The target is a DUF995 domain-containing protein from Alphaproteobacteria: MFRTLMITATAVLFSTAAFADPMATRYDNTTVITNAKGEVTKIHYNKDNTFEAMGPQGTMKGTWAITDGTLCLTQTEPAPAADAKPICNPVAEHAVGDKWEMGEGDAKVMIELVAGR

The starting design is a 64-residue minibinder: QDELEKEIKNQLWMYLLAIAQASEKQKGNEATKKFIETYAELDKAYDEIQRRKERQKSSSSSSQ

Folding the sequences together gives this model.
């Protein structure tokens, strides 16, 4: 019965104190994803735990959070499905100018952390 | 229906973002492999929808 929700506020400390903030290089810069077809998606991650993604077929907005080195993304615009759940995957620290790739063949994507917005 | 197209596009982008946030060190990770597989399926579905729409649009233009 006592202070059941007070520990909930403390959980913010773990979210904000995760190591050397693996997102820090993303805040004023652009994550650029190019798929195997050459289609480009650009993502802006914001310090207020929001993100915007922009590509040839429109835009998406959402929120992000880190728990124990795992970055979880939640769509907010367009409105998500009624049973929406976060999509979570480990997050890595990158420097501006870094390029990396994931996937193979027709599912191959190239990612770059580019200076500026 | 447009609803299906919107849902596929939204999921496609969410899976793409999940793939992009991982490092090369995690490319063999089970979850990351599943995201890549799902992304590939969604990309194919979305491309089919777009091809259908472009074919109808081009057909109208070609008639004139």
């Amino acid at each position: 019965m006592f202070r059941t929700l007070m520990i909930t506020a403390t959980a913010v400390l773990f979210s904000t104190a995760a190591f050397a903030d693996p997102m820090a290089t993303r805040y004023d810069n652009t994550t650029v994803i190019t798929n195997a077809k050459g289609e480009v998606t650009k993502i802006h991650y914001n310090k207020d735990n929001t993100f915007e993604a922009m590509g040839p077929q429109g835009t998406m907005k959402g929120t992000w959070a880190i728990t124990d080195g795992t970055l979880c993304l939640t769509q907010t615009e367009p409105a998500p499905a009624a049973d929406a759940k976060p999509i979570c995957n480990p997050v890595a620290e990158h420097a501006v100018g870094d390029k990396w790739e994931m996937g193979e063949g027709d599912a191959k994507v190239m990612i770059e952390l580019v200076a500026g917005r | 229906q447009d609803e299906l197209e919107k849902e596929i596009k939204n999921q496609l982008w969410m899976y793409l973002l999940a793939i992009a946030q991982a490092s090369e060190k995690q490319k063999g990770n089970e979850a990351t492999k599943k995201f890549i597989e799902t992304y590939a399926e969604l990309d194919k579905a979305y491309d089919e929808i777009q091809r259908r729409k472009e074919r109808q649009k081009s057909s109208s233009s070609s008639s004139q």

The site lies mostly on the target's strands, with hydrophobic residues such as I33, I43, F51, M60 and L73 alongside polar ones such as N89. The binder meets it with two helices joined by a loop. All structures and binding outcomes here are computed predictions, and none has been measured. Each round makes substitutions in the reference, the best design so far.

## Round 1: position 22

Suppose A to L at position 22 were introduced into the binder's loop. What would happen to its predicted binding?

Probably little, and the starting design remains the reference. Leucine keeps alanine's backbone hydrogen bond to target W100 and adds contact with target N89 and M102. Binder Q21, however, loses hydrogen bonds to the target backbone, which may offset the gain.

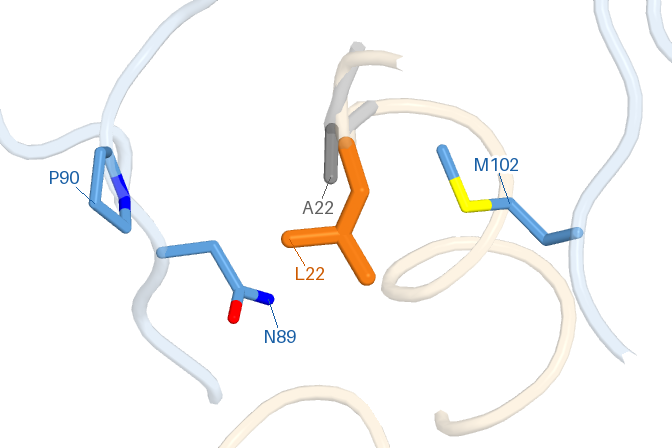
A to L at position 22 beside target N89, P90 and M102, with the old side chain gray, the new one orange and target residues blue. In every panel, a dashed line is a polar contact in that particular model; only those that persist from model to model count as bonds in the text.

## Round 2: position 17

Does predicted binding survive L to F at position 17 intact?

Yes, and it improves, making this the new reference. In the first helix, leucine rests against target I43, F51 and L73. Phenylalanine keeps these and also reaches target I33, T41 and A53. The broad ring plausibly fills this largely hydrophobic patch more fully.

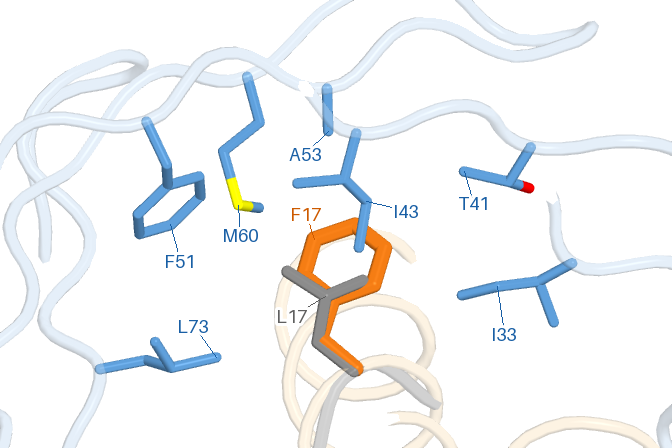
L to F at position 17 among target I33, T41, I43, F51, A53 and L73.

## Round 3: positions 11 and 16

What verdict would you give Q to E at position 11 with L to V at position 16?

Very unfavourable: predicted binding falls sharply, and no reliable complex emerges. In the first helix, Q11 has no lasting target contact, while L16 lies against target I33 and V109. Valine is shorter and less suited to helices, but the new charge could also be responsible.

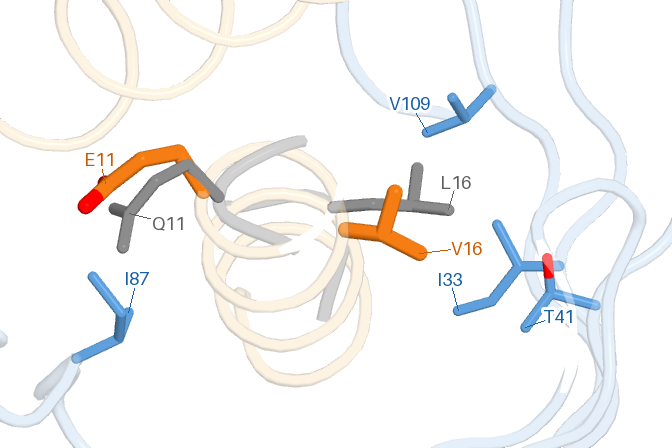
Q to E at position 11 and L to V at position 16, with target I33, T41, I87 and V109.

## Round 4: positions 21 and 29

Could Q to E at position 21 with N to L at position 29 boost affinity?

Yes, it likely does, and both enter the reference. At the end of the first helix, Q21 hydrogen-bonds to the backbone of target L71 and N89. Glutamate instead forms a salt bridge with target R26 and a hydrogen bond with target Y45, keeping the backbone link to target A92. In the second helix, N29 grazes target P90 and leucine makes no stable contact. The charge pairing is the likelier cause, though it is not isolated.

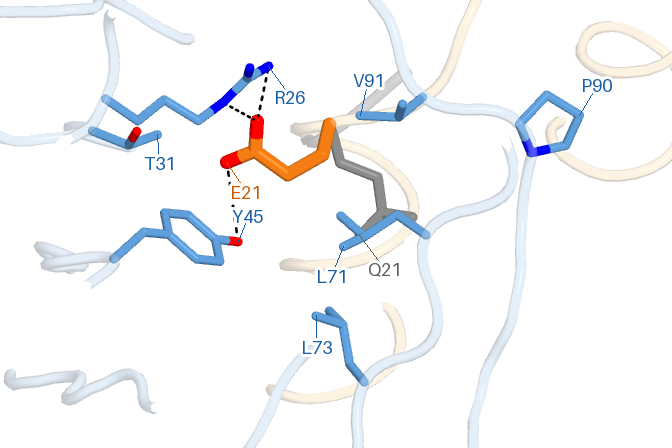
Q to E at position 21 near target R26, Y45 and L71.

## Round 5: position 16

Suppose L to F at position 16 were introduced. How would binding respond?

It would probably weaken greatly, so the reference stands. Phenylalanine keeps leucine's partners, target I33 and V109, and adds target N35 and T41. Yet binder F17 loses target I33, suggesting that the rigid ring crowds its neighbour.

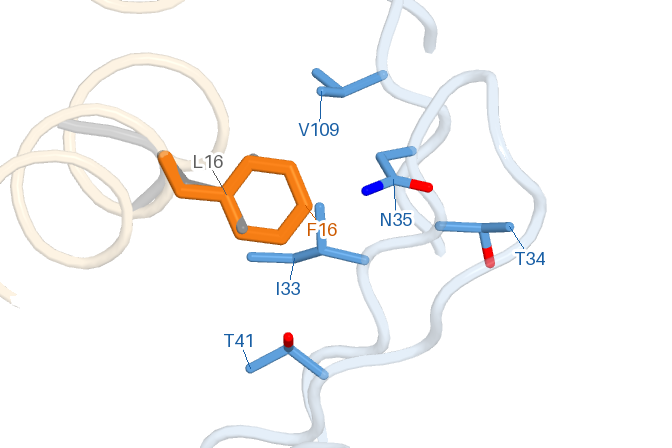
L to F at position 16 against target I33, N35, T41 and V109.

## Round 6: position 20

Does modelled binding come through A to W at position 20 intact?

No, it weakens drastically. Late in the first helix, alanine tucks against target I33 and I111 while its backbone hydrogen-bonds to target W100. Tryptophan gives up I111 and W100 to reach target I43, Y45 and L73, and the binder shifts. The space appears too small for it.

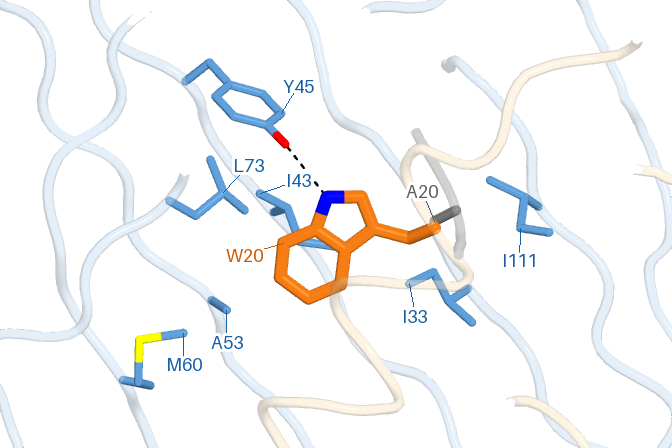
A to W at position 20 among target I33, I43, Y45, L73 and I111.

## Round 7: positions 15 and 31

How would you judge Y to D at position 15 with A to Q at position 31?

Strongly unfavourable in the prediction, with no dependable placement of the binder. Y15, in the first helix, covers target I87, and A31, in the second, only brushes target N89. A short, charged aspartate would cover isoleucine poorly, although either substitution could be at fault.

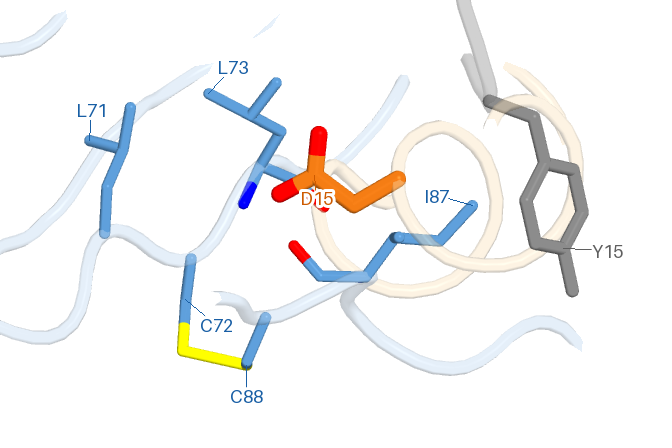
Y to D at position 15, laid onto the earlier design's pose, near target I87 and C88.

## Round 8: position 20

Could A to Q at position 20 raise affinity?

No, it likely cuts it severely, and the binding arrangement becomes uncertain. Glutamine would bring a longer, polar side chain to alanine's place against target I33 and I111. As with tryptophan, size is a plausible problem, here compounded by the cost of burying an amide.

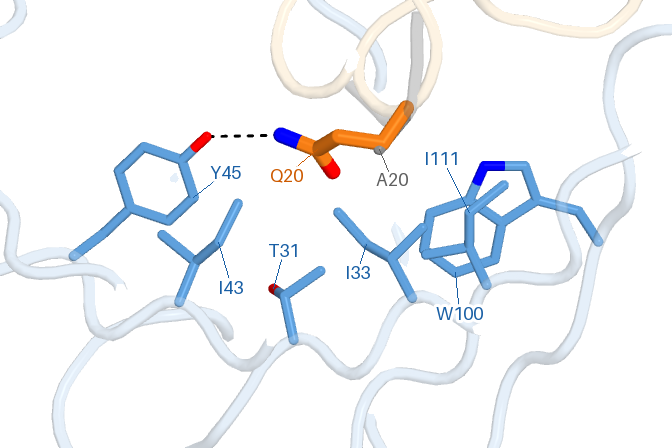
A to Q at position 20 near target I33, W100 and I111.

## Round 9: positions 21 and 32

Suppose E to Q at position 21 and T to V at position 32 were introduced. What would happen?

Binding would probably fall steeply, and no trustworthy complex is found. Glutamine lacks the charge that pairs with target R26, and valine lacks the hydroxyl with which T32, in the second helix, can bond to target N89. Earlier designs dock with Q21, so the lost charge may not be the whole explanation.

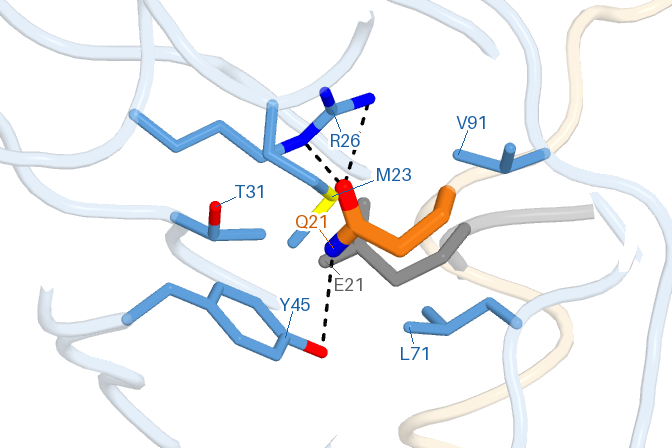
E to Q at position 21 near target R26, Y45 and L71.

## Round 10: positions 21 and 31

Does predicted binding withstand E to G at position 21 with A to Y at position 31?

No, it drops heavily, with no clear docking position. Glycine removes the side chain that engages target R26, Y45 and L71, and tends to loosen helices. Tyrosine adds bulk where alanine just reaches target N89. Either could contribute.

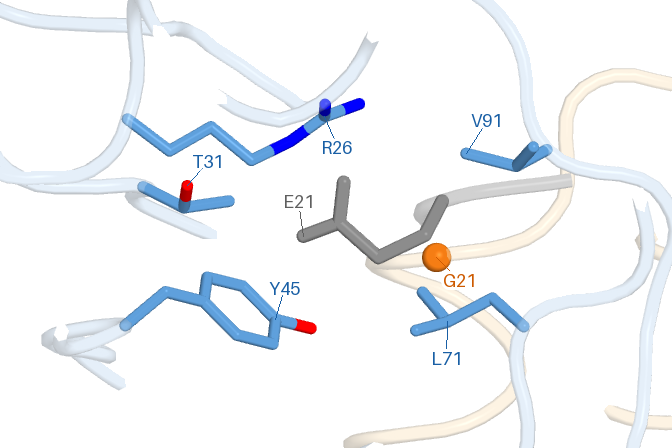
E to G at position 21 near target R26, Y45 and L71.

## Round 11: position 6

What verdict would you give K to F at position 6?

Neutral: predicted binding is flat, and the reference is unchanged. Early in the first helix, lysine has no persistent partner, whereas phenylalanine meets P78 in a target loop. This peripheral contact apparently adds little.

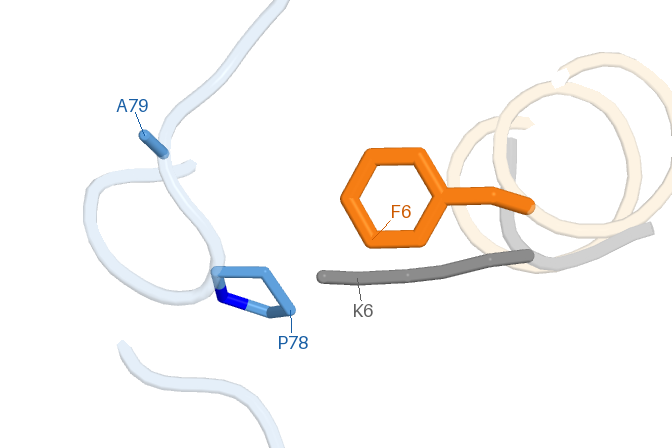
K to F at position 6 beside target P78 and A79.

## Round 12: positions 22 and 24

Could A to W at position 22 with E to I at position 24 strengthen binding?

No, it likely weakens it greatly, leaving no credible complex. In the binder's loop, A22 skims target N89, P90, A92 and M102, and E24 leans on target M102. Leucine is tolerated at 22 in round 1, but tryptophan may be too large, or isoleucine may distort the loop.

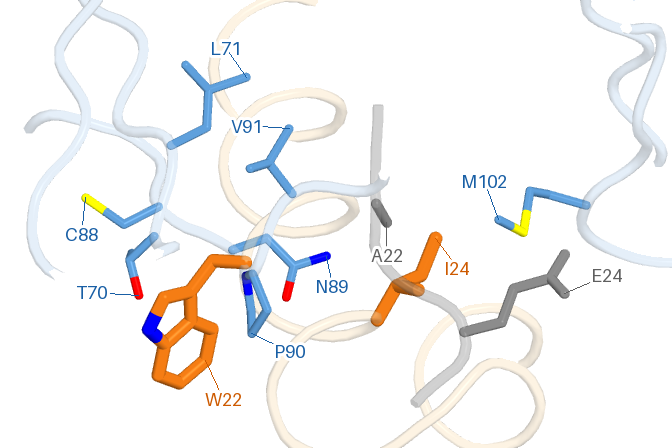
A to W at position 22 and E to I at position 24, laid onto the earlier design's pose, near target N89, P90 and M102.

## Round 13: positions 10 and 19

Suppose N to F at position 10 and I to V at position 19 were introduced. How would binding change?

It would probably weaken. Both lie in the first helix. N10 touches target M60 and Q75, while phenylalanine keeps M60 and trades Q75 for target T59 and P78. Valine still meets target M102, as isoleucine does, but offers less surface. The contacts do not settle which change matters.

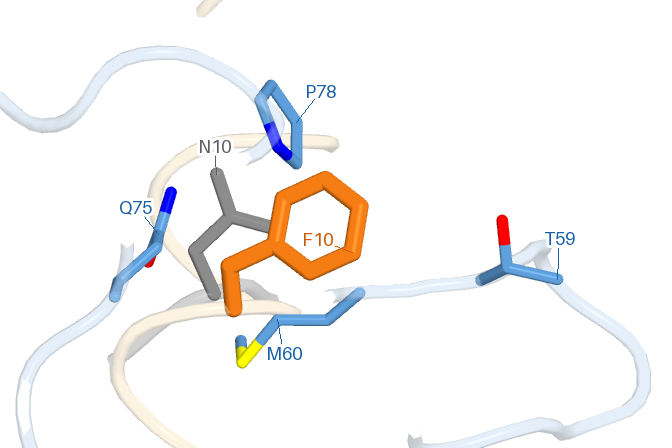
N to F at position 10 among target T59, M60, Q75 and P78.

## Round 14: position 20

Does predicted binding survive A to I at position 20 intact?

No, it weakens sharply. Isoleucine retains alanine's contacts with target I33, I111 and W100, but binder N10 loses target M60, and binder M14 loses target T74 and Q75. Extra bulk may lever the helix out of place. With tryptophan and glutamine faring badly too, size is the likely common factor.

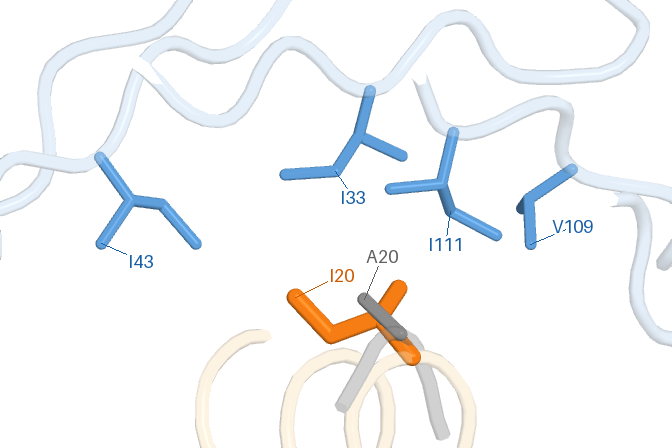
A to I at position 20 beside target I33 and I111.

## Round 15: positions 27 and 36

What is your verdict on K to I at position 27 with I to P at position 36?

Unfavourable: predicted binding goes down. In the loop, isoleucine finds target M102 where lysine has no regular partner. Proline keeps I36's contacts with target M102 and G103 and adds target A107. These gains do not explain the decline, but proline may strain the second helix.

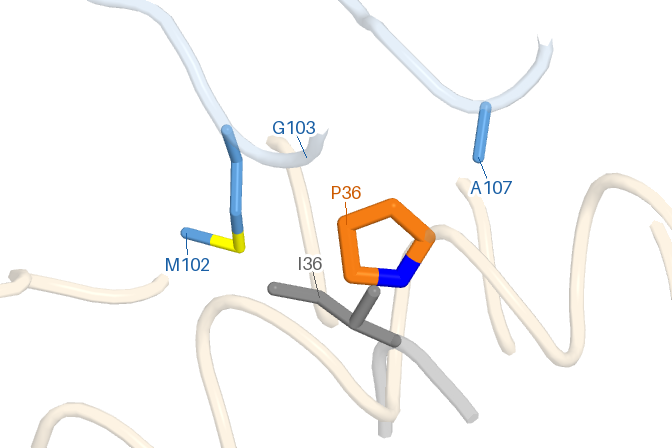
I to P at position 36 near target M102, G103 and A107.

## Round 16: positions 46 and 47

Could Y to H at position 46 with D to N at position 47 boost affinity?

No, it likely stays level, and neither is kept. Far along the second helix, histidine loses tyrosine's slight contact with target Q57, and asparagine reduces aspartate's salt bridge with target K37 to a light touch. Both contacts seem dispensable, perhaps because they lie at the rim.

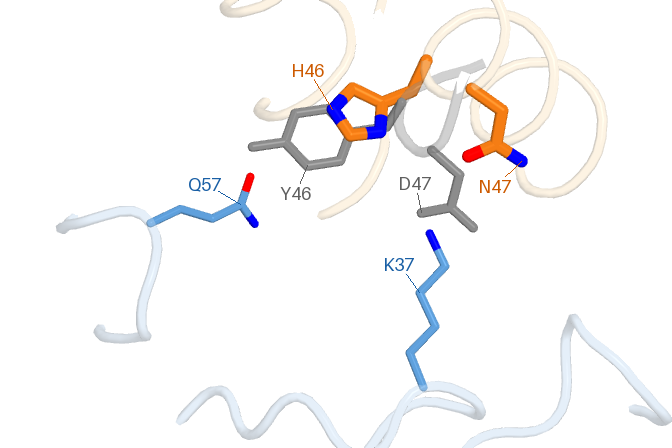
Y to H at position 46 and D to N at position 47, with target K37 and Q57.

## Round 17: positions 14 and 16

Suppose M to W at position 14 and L to M at position 16 were introduced. What would follow?

Binding would probably weaken a great deal. In the first helix, M14 nestles among target M60, L73, T74, Q75 and I87. Tryptophan loses M60 and L73, perhaps being too rigid to reach inward. M16 keeps target I33 but exchanges target V109 for T41.

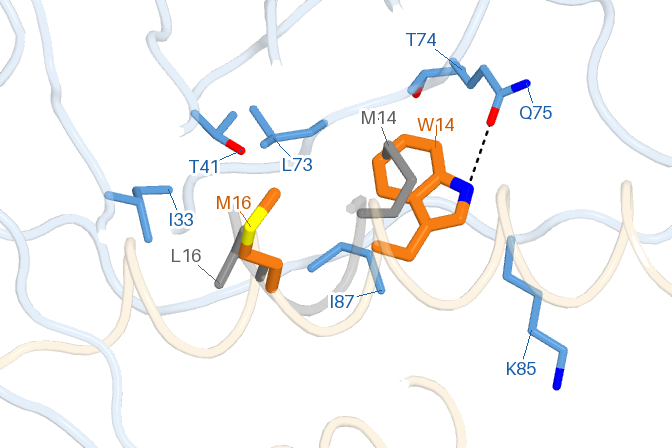
M to W at position 14 and L to M at position 16, with target I33, T41, L73, Q75 and I87.

## Round 18: positions 16 and 35

Does predicted binding hold up under L to M at position 16 with F to N at position 35?

Yes, and it improves greatly, so both join the reference. Methionine keeps target I33 and V109 and adds target T41, perhaps flexing where phenylalanine cannot. In the second helix, F35 lies over target I87, C88 and N89, whereas asparagine hydrogen-bonds to N89 and the backbone of C88. This strand seems to suit a polar partner. Neither substitution is isolated, but M16's presence here casts suspicion on W14 in round 17.

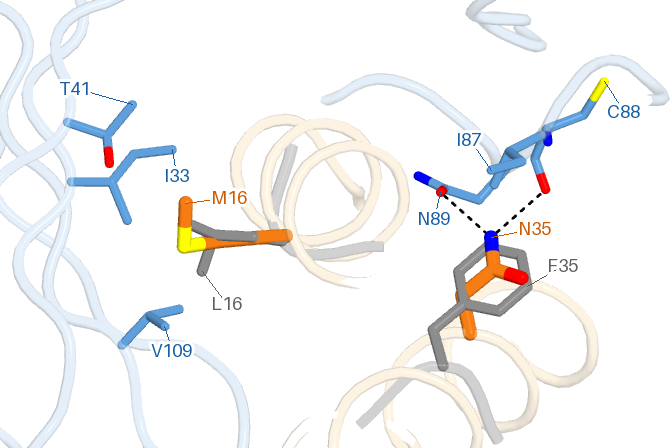
L to M at position 16 and F to N at position 35, with target I33, T41, V109, C88 and N89.

## Round 19: position 24

What verdict would you give E to P at position 24?

Neutral: computed binding is flat, and the reference stays. Proline touches target W100 instead of glutamate's partner, target M102. Binder A22 gains backbone hydrogen bonds to the target while binder A18 loses one, so the loop seems to rearrange without net benefit.

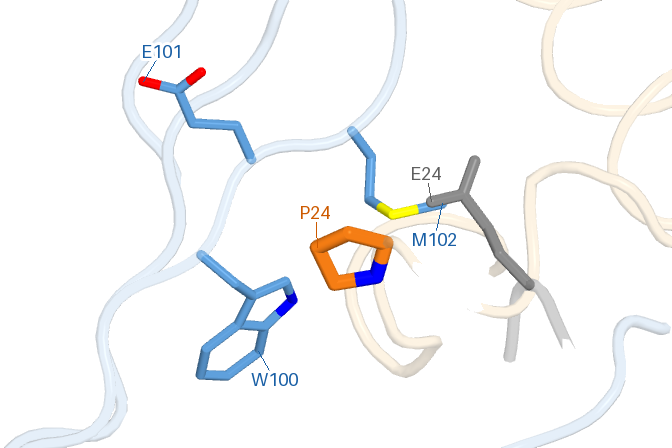
E to P at position 24, with the old binder laid onto the new pose, near target W100 and M102.

## The best design

The round 18 design is best, with far stronger predicted binding than the start and a confidently modelled interface. It carries L to M at position 16, L to F at 17, Q to E at 21, N to L at 29 and F to N at 35.

Its sequence is: QDELEKEIKNQLWMYMFAIAEASEKQKGLEATKKNIETYAELDKAYDEIQRRKERQKSSSSSSQ

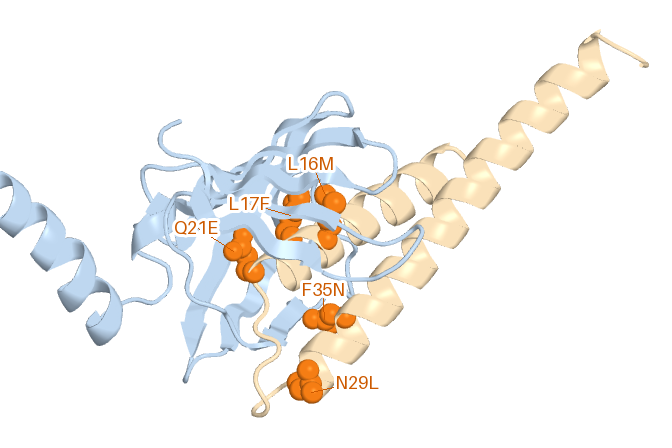
The whole final complex, with the target pale blue, the binder pale orange and side chains that differ from the start as orange spheres.

## What this target wants

The predictions favor a first helix that lays fitted hydrophobic side chains across the target's strands: phenylalanine at 17, flexible methionines at 14 and 16, and a small alanine at 20. Binder W13 and Y15 complete this face, against target M60 and I87 respectively.

Around it, they favor specific polar partners: glutamate at 21 for target R26 and Y45, and asparagine at 35 for target C88 and N89. Both, like M16, arrive in paired substitutions, so their individual value is inferred. Binder positions 6, 24, 46 and 47 tolerate some change without predicted gain.

The clearest things to avoid are enlarging position 20 and placing phenylalanine at 16. Paired results also caution against tryptophan at 14 or 22, valine at 16, aspartate at 15, proline at 36 and removing the charge at 21. In these models, extra contacts alone are no guarantee of tighter binding, and a side chain must also leave room for its neighbours.